The target was a MIP18 family-like domain-containing protein. Its binding site was a largely hydrophobic surface, formed mostly by loops with a few residues from helices.

Target sequence: MQLKLTAKQIKTKLTEVMDPELNISIVDLGLVYEVKITKNKVHVIMTLTTIGCPLFATIEAQVKDKIKELGINEKDVTLELTFDPPWSMEKMSKKGRAMLGI

Starting design, a 93-residue minibinder: SREIRREFRRLVEEFFRIVDENPSEDRERRRALREARRAYRRGRSSREVHAALLRVIHSVRDHRLRRELIRVILKIAALQNREMAEELRERRQ

Predicted structure:
Amino acid sequence: MQLKLTAKQIKTKLTEVMDPELNISIVDLGLVYEVKITKNKVHVIMTLTTIGCPLFATIEAQVKDKIKELGINEKDVTLELTFDPPWSMEKMSKKGRAMLGI
Amino acid sequence: SREIRREFRRLVEEFFRIVDENPSEDRERRRALREARRAYRRGRSSREVHAALLRVIHSVRDHRLRRELIRVILKIAALQNREMAEELRERRQ
């Protein structure tokens, strides 16, 4: 099977992974730093904060589930947790800031 | 680090000052605020205090006040992210 997915399409799909307290996606919160695609493998580089981010294992499962909906096997998806660069409010998308009224 | 703890205290006290400048008779808000102050005074973890502050925000209906409080919470979130990075670095295996 040949996959023609782009990093942009995967990042757009990840807007469906939501922070239940703020009702804003992990993408709009600026937690997803990079999405890399090599052949049929997807590598997601992201961070974690107390706000908008449950335990990493829970986020990992949700991310893998959403990418699986795009036809990529869960075993071909890896997540990397990083704190460099440090997260800040400027990482949020314009949409995310508008949803919080900030 | 000592700097991070100092800034956390400053931000939590800023949160309380903003709320105090906008008093309310709402029972839900007063209860949430009381619980948040207790968590802070008892020296609960930054995560527990942060969660309590979020409950105060959830009780606020005034959009301008809510926006101000959210800005403080996001600064606290950034500080906690930095603290977590420092802790992981210091807890080398």
């Amino acid at each position: 099977m040949q996959l023609k997915l782009t990093a942009k399409q995967i990042k757009t799909k990840l807007t469906e992974v939501m922070d239940p307290e703020l009702n804003i996606s992990i993408v709009d919160l600026g937690l997803v730093y990079e999405v890399k695609i090599t052949k049929n493998k997807v590598h997601v580089i992201m961070t974690l904060t107390t706000i908008g981010c449950p335990l990493f294992a829970t986020i990992e499962a949700q991310v893998k589930d959403k990418i699986k909906e795009l036809g990529i096997n869960e075993k071909d998806v890896t997540l990397e947790l990083t704190f460099d660069p440090p997260w800040s409010m400027e990482k949020m998308s314009k949409k995310g800031r508008a949803m919080l009224g900030i | 680090s000592r700097e991070i703890r100092r800034e956390f205290r400053r931000l939590v006290e800023e949160f309380f000052r903003i709320v105090d400048e906008n008093p309310s008779e709402d029972r839900e808000r007063r209860r949430a605020l009381r619980e948040a102050r207790r968590a802070y005074r008892r020296g609960r973890s930054s995560r527990e205090v942060h969660a309590a502050l979020l409950r105060v925000i959830h009780s606020v209906r005034d959009h301008r006040l809510r926006r101000e409080l959210i800005r403080v919470i996001l600064k606290i979130a950034a500080l906690q992210n930095r603290e977590m990075a420092e802790e992981l670095r210091e807890r080398r295996q």

Every structure and every effect on binding was computed, not measured.

Initially, the binder's fourth helix made most of the contacts. Its Arg67, Ile70 and Arg71 met the target's C-terminal end, Leu74 lay against target Met89, and Ala78 against target Trp87. Binder Asn81 hydrogen-bonded to target Thr47 and the backbone of Leu48 and Trp87, while binder Met84, Ala85 and Leu88 gathered around target Phe83. From the third helix, binder Arg47 reached target Thr50.

The first candidate combined H58Q with K75L and was predicted to improve binding. Binder position 58 only grazed target Glu21 as either histidine or glutamine. Binder Lys75 had lacked a stable partner, whereas leucine rested against target Met89, a plausible hydrophobic match, although neither substitution was tested alone. This candidate became the current lead.

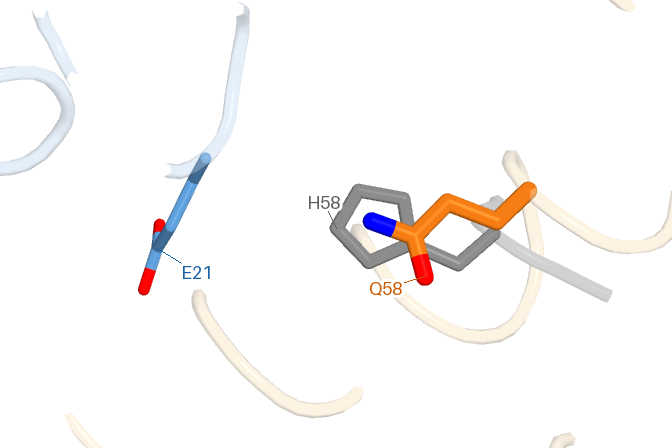
Binder substitution H58Q is shown near target Glu21, with the old side chain gray, the new one orange and the target blue. These views use one predicted model apiece and draw its polar contacts as dashes; a bond that most other predictions lack is treated as absent in the text.

R47L with R82W was computed to be unfavorable. Binder position 47 traded glancing contacts with target Thr50 and Cys53 for equally light ones with Ile51 and Gly52. The new tryptophan leaned on target Pro86, which arginine had only brushed. These contacts did not explain the decline, and the pair was dropped.

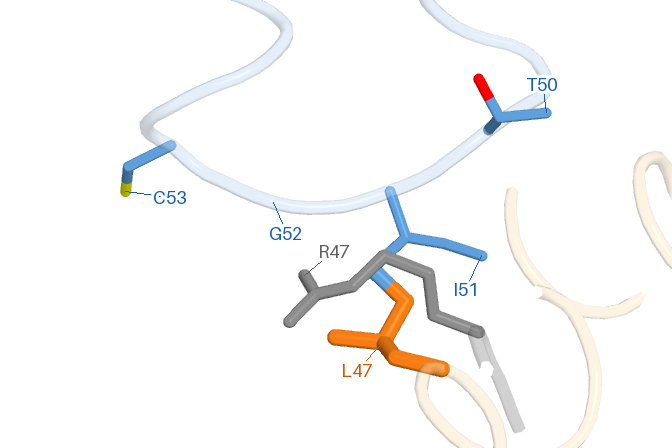
Binder R47L is shown with target Thr50, Ile51, Gly52 and Cys53.

With R47K and M84L, predicted affinity decreased sharply, and no reliable binding pose emerged. Lysine preserved the charge at binder position 47, while branched leucine replaced a flexible methionine that had lain against target Phe83. A poorer fit there was possible but could not be confirmed.

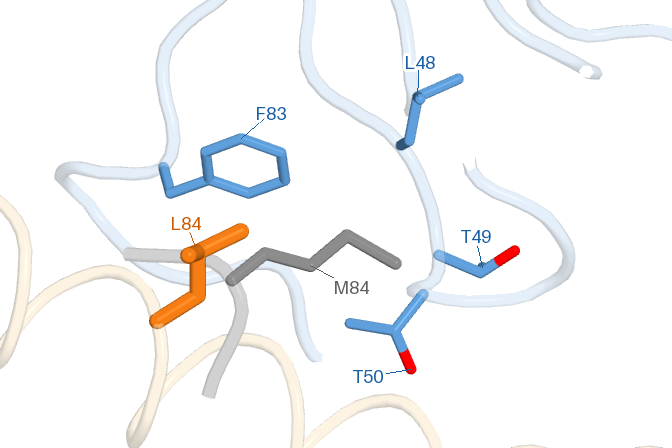
Binder M84L is shown with target Leu48, Thr49, Thr50 and Phe83.

Q58E and L75K left predicted affinity essentially unchanged, and the current lead stood. Binder Glu58 lost the faint contact with target Glu21, and the restored Lys75 only skimmed target Met89. Close hydrophobic contact at position 75 therefore seemed dispensable, at least in this pairing.

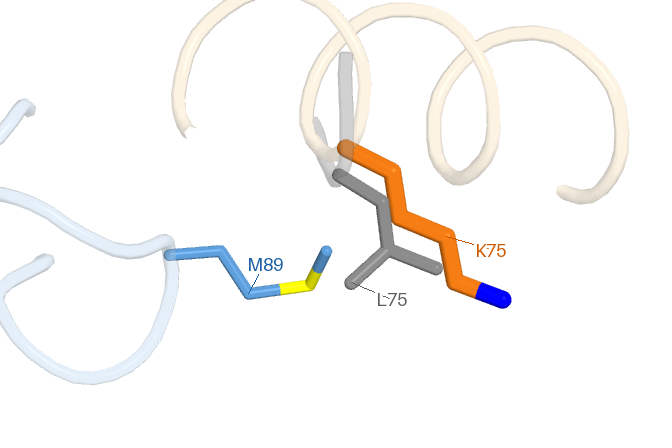
Binder L75K is shown beside target Met89.

The calculation favored the next pair, R47L and N81H. Binder His81 gave up asparagine's hydrogen bond to target Thr47 but kept those to the backbone of Leu48 and Trp87, and added Ile51 and Pro86 to its contacts with Phe83 and Trp87. Its ring plausibly offered more packing surface while still satisfying the backbone. Binder Leu47 also settled against target Ile51, so the credit could not be assigned. The whole binder shifted, bringing its Arg67 onto target Met99 and Leu100 and its Ile70 onto target Leu22, while its Leu88 left target Phe83. Both substitutions entered the current lead.

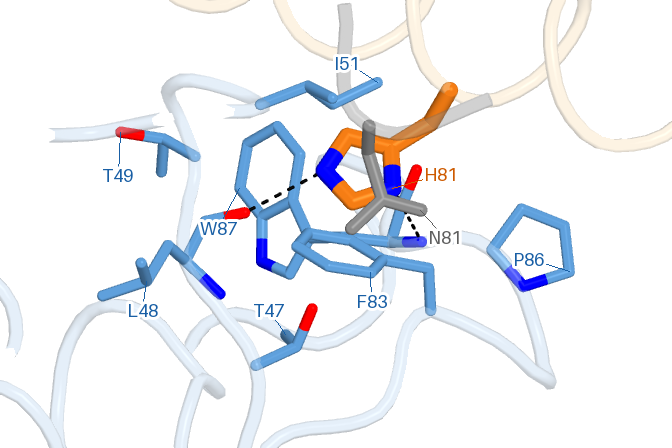
Binder N81H is shown among target Thr47, Leu48, Ile51, Phe83, Pro86 and Trp87.

I70L with M84E was expected to hurt binding greatly. Binder Leu70 kept isoleucine's contact with target Leu100 but lost Leu22. Binder Glu84 still lay against target Ile51 and Phe83, probably a costly setting for a charge that prefers water. A new contact between binder His81 and target Thr47 did not compensate.

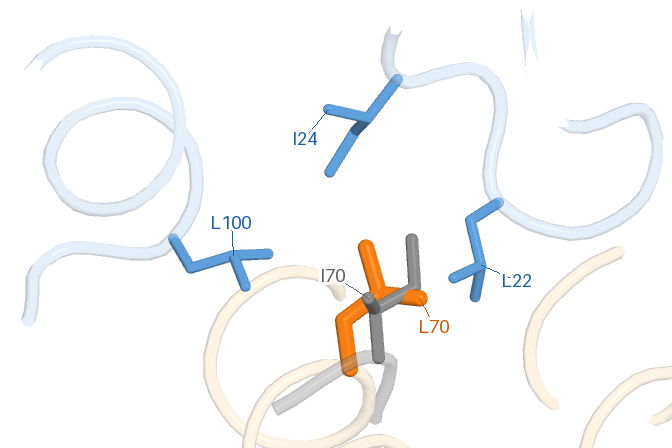
Binder I70L is shown with target Leu22, Ile24 and Leu100.

Predicted affinity increased with L54I and A78G. Binder Ile54 rested on target Glu21, as leucine had. Glycine removed the methyl group at binder position 78, turning firm contact with target Trp87 into slight contact with Trp87 and Ser88. The contacts offered no clear reason for the gain. Both substitutions were carried forward in the current lead.

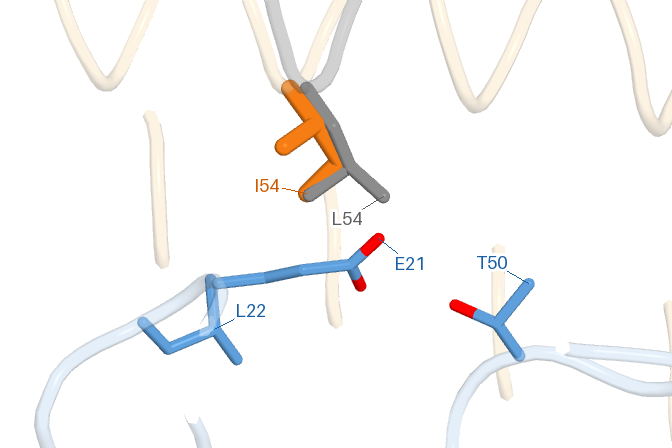
Binder L54I is shown with target Glu21, Leu22 and Thr50.

R42E with L88R was computed to be roughly neutral and was not retained. Binder position 42, in the second helix, had no lasting target contact with either charge. Binder Arg88 just reached target Phe83 and Asp84, where leucine had been disengaged. Both positions appeared peripheral.

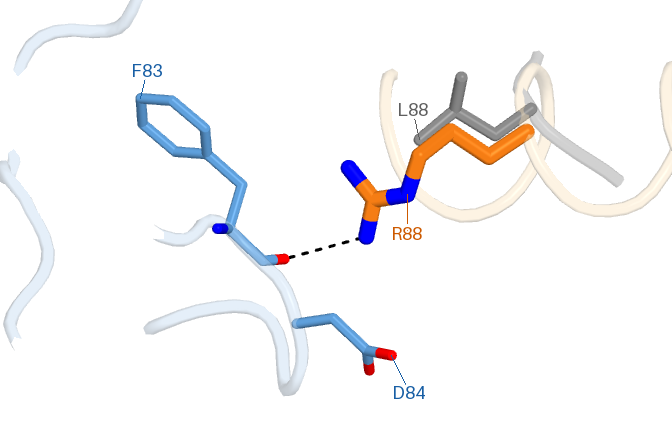
Binder L88R is shown near target Phe83 and Asp84.

L74I and L75M were predicted to impair binding severely, and the binder could not be placed with confidence. In the current lead, Leu74 nestled among target Leu22, Leu29, Thr49, Trp87, Met89 and Met92, with binder Leu75 beside target Met89. Isoleucine branches closer to the backbone than leucine and may have fitted this pocket poorly, though the methionine could also have contributed.

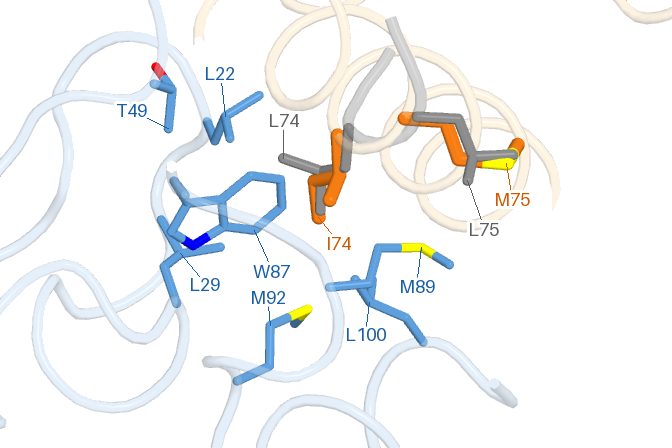
Binder L74I and L75M are shown with target Leu22, Leu29, Trp87, Met89 and Met92.

The candidate carrying H50T and M84L was strongly disfavored by the calculation. Binder His50 had rested on target Thr50, and binder Met84 had spanned target Ile51 and Phe83, but the variant gave no dependable pose. Leucine at 84 had now fared badly with two different partners, which cast suspicion on it without isolating its effect.

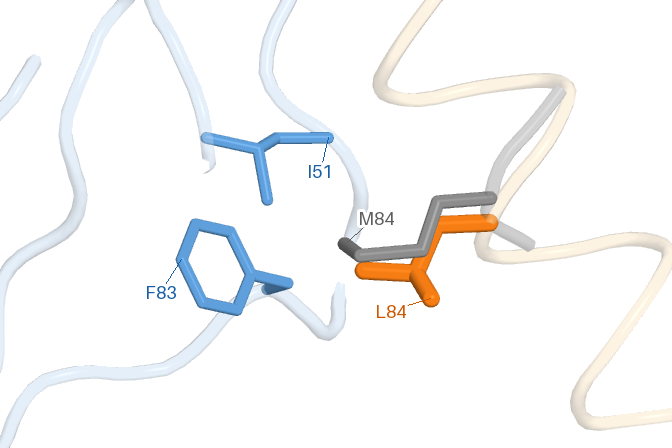
Binder M84L is shown with target Ile51 and Phe83.

L74Y with Q80G caused a large decrease in predicted affinity and left the pose uncertain. Tyrosine may have been too bulky and polar for the hydrophobic pocket that held binder Leu74. Binder Gln80 had only grazed target Ile51, but glycine there could have loosened the helix.

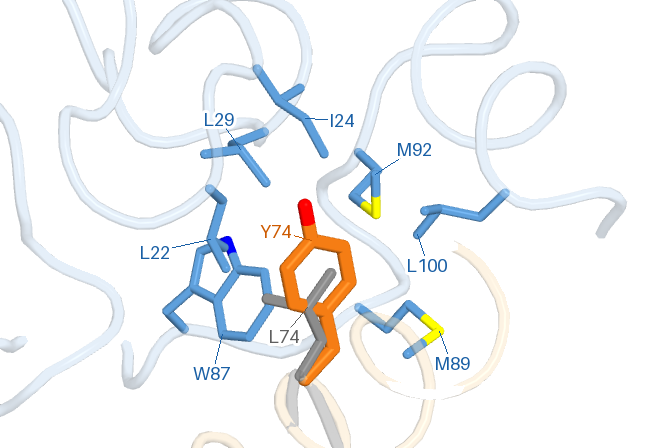
Binder L74Y is overlaid on the earlier pose among target Leu22, Leu29, Trp87, Met89 and Met92.

R66H and M84Y were expected neither to help nor to hurt, and the current lead was kept. Binder position 66 had no persistent contact before or after. Binder Tyr84 preserved methionine's contacts with target Ile51 and Phe83, suggesting room for an aromatic ring. Elsewhere, binder His50 gained a hydrogen bond to target Thr50, while binder Ile70 lost target Leu22.

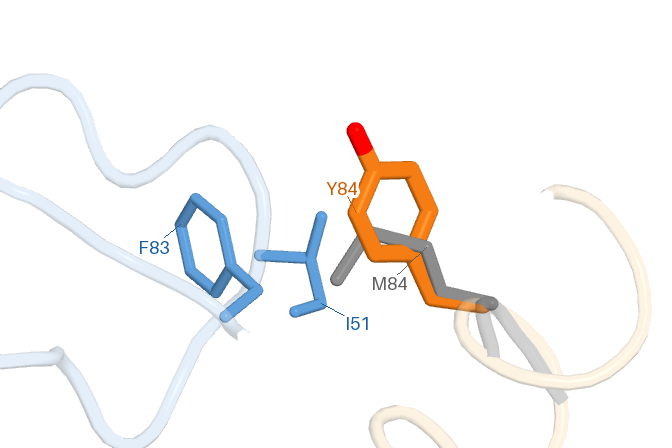
Binder M84Y is shown with target Ile51 and Phe83.

I70W with L75Y was computed to be highly unfavorable. Binder Trp70 touched target Glu21 and Leu22 instead of Leu22 and Leu100, while binder Tyr75 stayed on target Met89. Binder Arg66 gained a salt bridge to target Glu21, but binder Ile54 lost that residue, and binder Leu74 lost target Leu29 and Met92. The larger rings may have pried Leu74 partly out of its pocket.

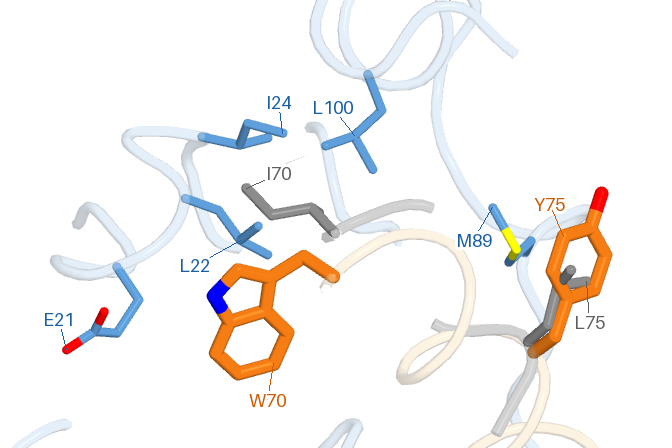
Binder I70W and L75Y are shown with target Glu21, Leu22, Ile24, Met89 and Leu100.

The calculation heavily disfavored L47E with A85M and produced no trustworthy pose. Binder Leu47 had by then only brushed target Ile51, and binder Ala85 had sat against target Pro86. Either a charge beside a hydrophobic residue or a long side chain in a tight space could have been responsible.

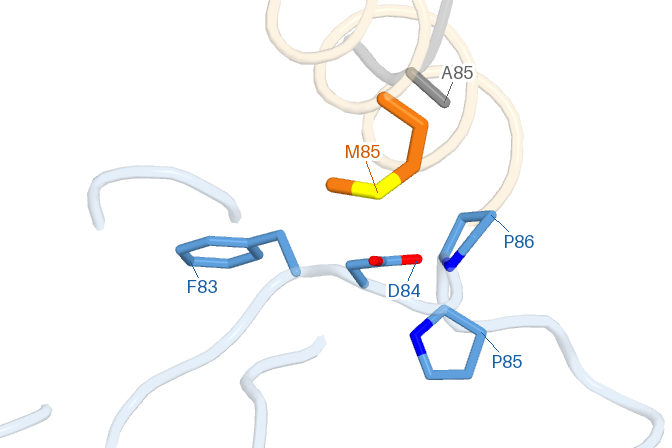
Binder A85M is overlaid on the earlier pose beside target Phe83, Asp84, Pro85 and Pro86.

For I70M with M84V, predicted affinity fell steeply. Binder Met70 retained the contacts with target Leu22 and Leu100, but the shorter Val84 held only target Ile51 and lost Phe83. Binder Leu74 also lost target Thr49. Insufficient reach at position 84 was one plausible cause.

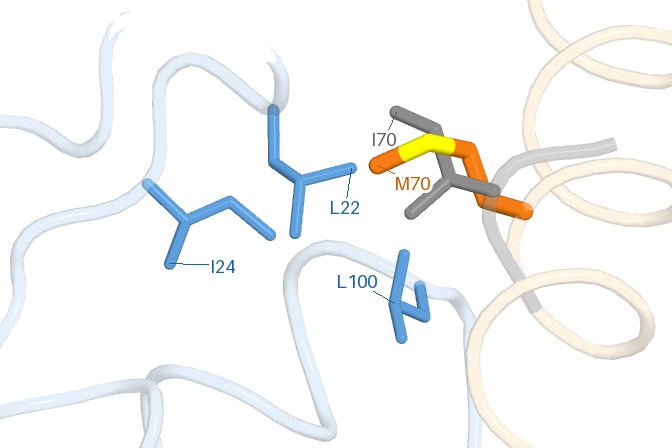
Binder I70M is shown with target Leu22, Ile24 and Leu100.

L74P and M84R were expected to hurt binding badly, and no convincing complex was found. Proline lacks a backbone amide hydrogen, so it probably disturbed the binder's fourth helix as well as underfilling leucine's pocket. Arginine would have brought a charge to where methionine had met target Ile51 and Phe83.

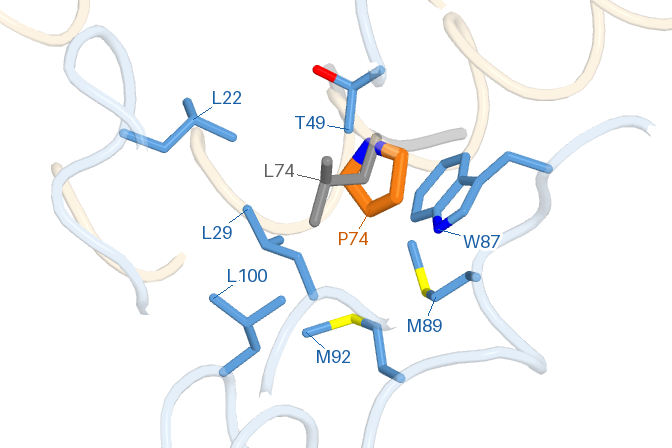
Binder L74P is overlaid on the earlier pose among target Leu22, Leu29, Trp87, Met89 and Met92.

L74F with L75Q was predicted to impair binding greatly, leaving the binder's placement unresolved. Phenylalanine is hydrophobic, but its rigid ring may not have fitted the space leucine had occupied. Glutamine also replaced a nonpolar neighbor of target Met89, although the earlier tolerance of lysine at 75 pointed more toward position 74.

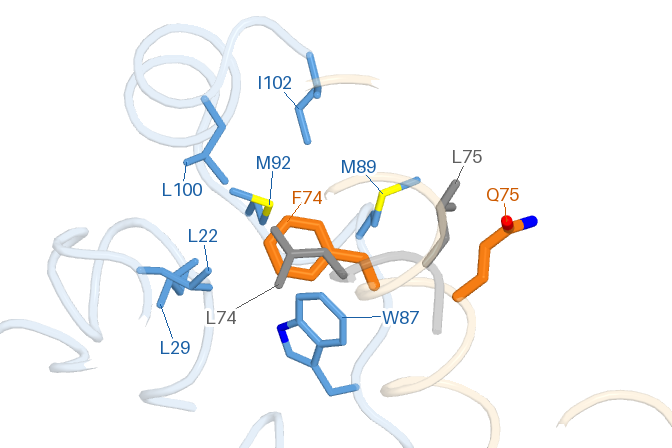
Binder L74F and L75Q are shown with target Leu22, Leu29, Trp87, Met89 and Met92.

A77Y with H81Y was computed to be very unfavorable and yielded no credible pose. Binder Ala77 had fitted against target Thr49 and Trp87, probably leaving little room for a ring. Tyrosine at binder position 81 was also unlikely to reproduce histidine's hydrogen bonds to the target backbone.

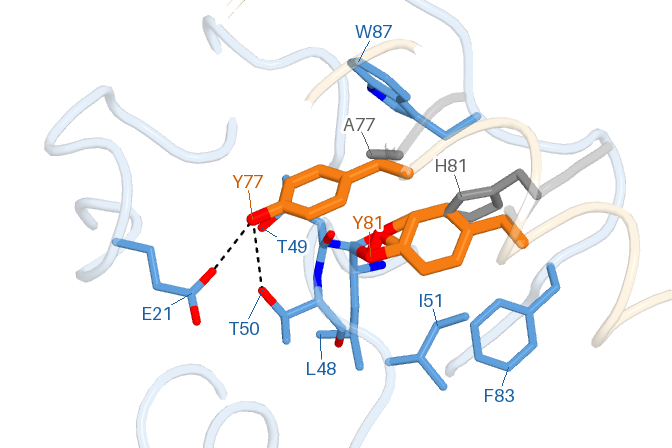
Binder A77Y and H81Y are shown with target Leu48, Thr49, Ile51, Phe83 and Trp87.

The best design carried R47L, L54I, H58Q, K75L, A78G and N81H. It was predicted to bind far better than the starting design, and its interface was modeled with confidence.

Final sequence: SREIRREFRRLVEEFFRIVDENPSEDRERRRALREARRAYRRGRSSLEVHAALIRVIQSVRDHRLRRELIRVILLIAGLQHREMAEELRERRQ

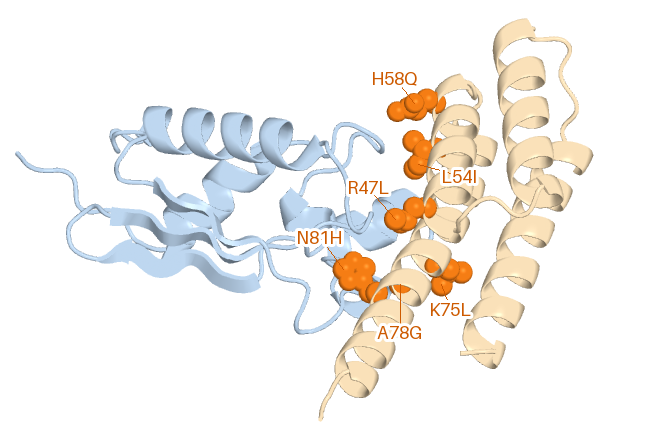
The final complex is shown with the target pale blue, the binder pale orange and the side chains that differ from the start as orange spheres.

For this target, the predictions favored an interface carried by the binder's fourth helix. They preferred leucine at 74, in the pocket lined by target Leu22, Leu29, Thr49, Trp87, Met89 and Met92, and histidine at 81, combining ring packing with hydrogen bonds to the backbone of target Leu48 and Trp87. Binder Ile70 suited target Leu22 and Leu100, and a long, uncharged side chain at 84, methionine or tyrosine, spanned target Ile51 and Phe83. Small residues at binder positions 77, 78 and 85 lay close to the target's loops. The binder's His50, Ile54, Arg67, Arg71 and Leu75 completed the rim.

The predictions argued against reshaping binder Leu74 or Ile70, placing a charged or branched aliphatic residue at 84, or adding bulk at 77, 81 or 85. Because the substitutions came in pairs, each warning remained an inference. Together they suggested that hydrophobicity alone was not enough for this site, and that a side chain also needed a matching length and shape.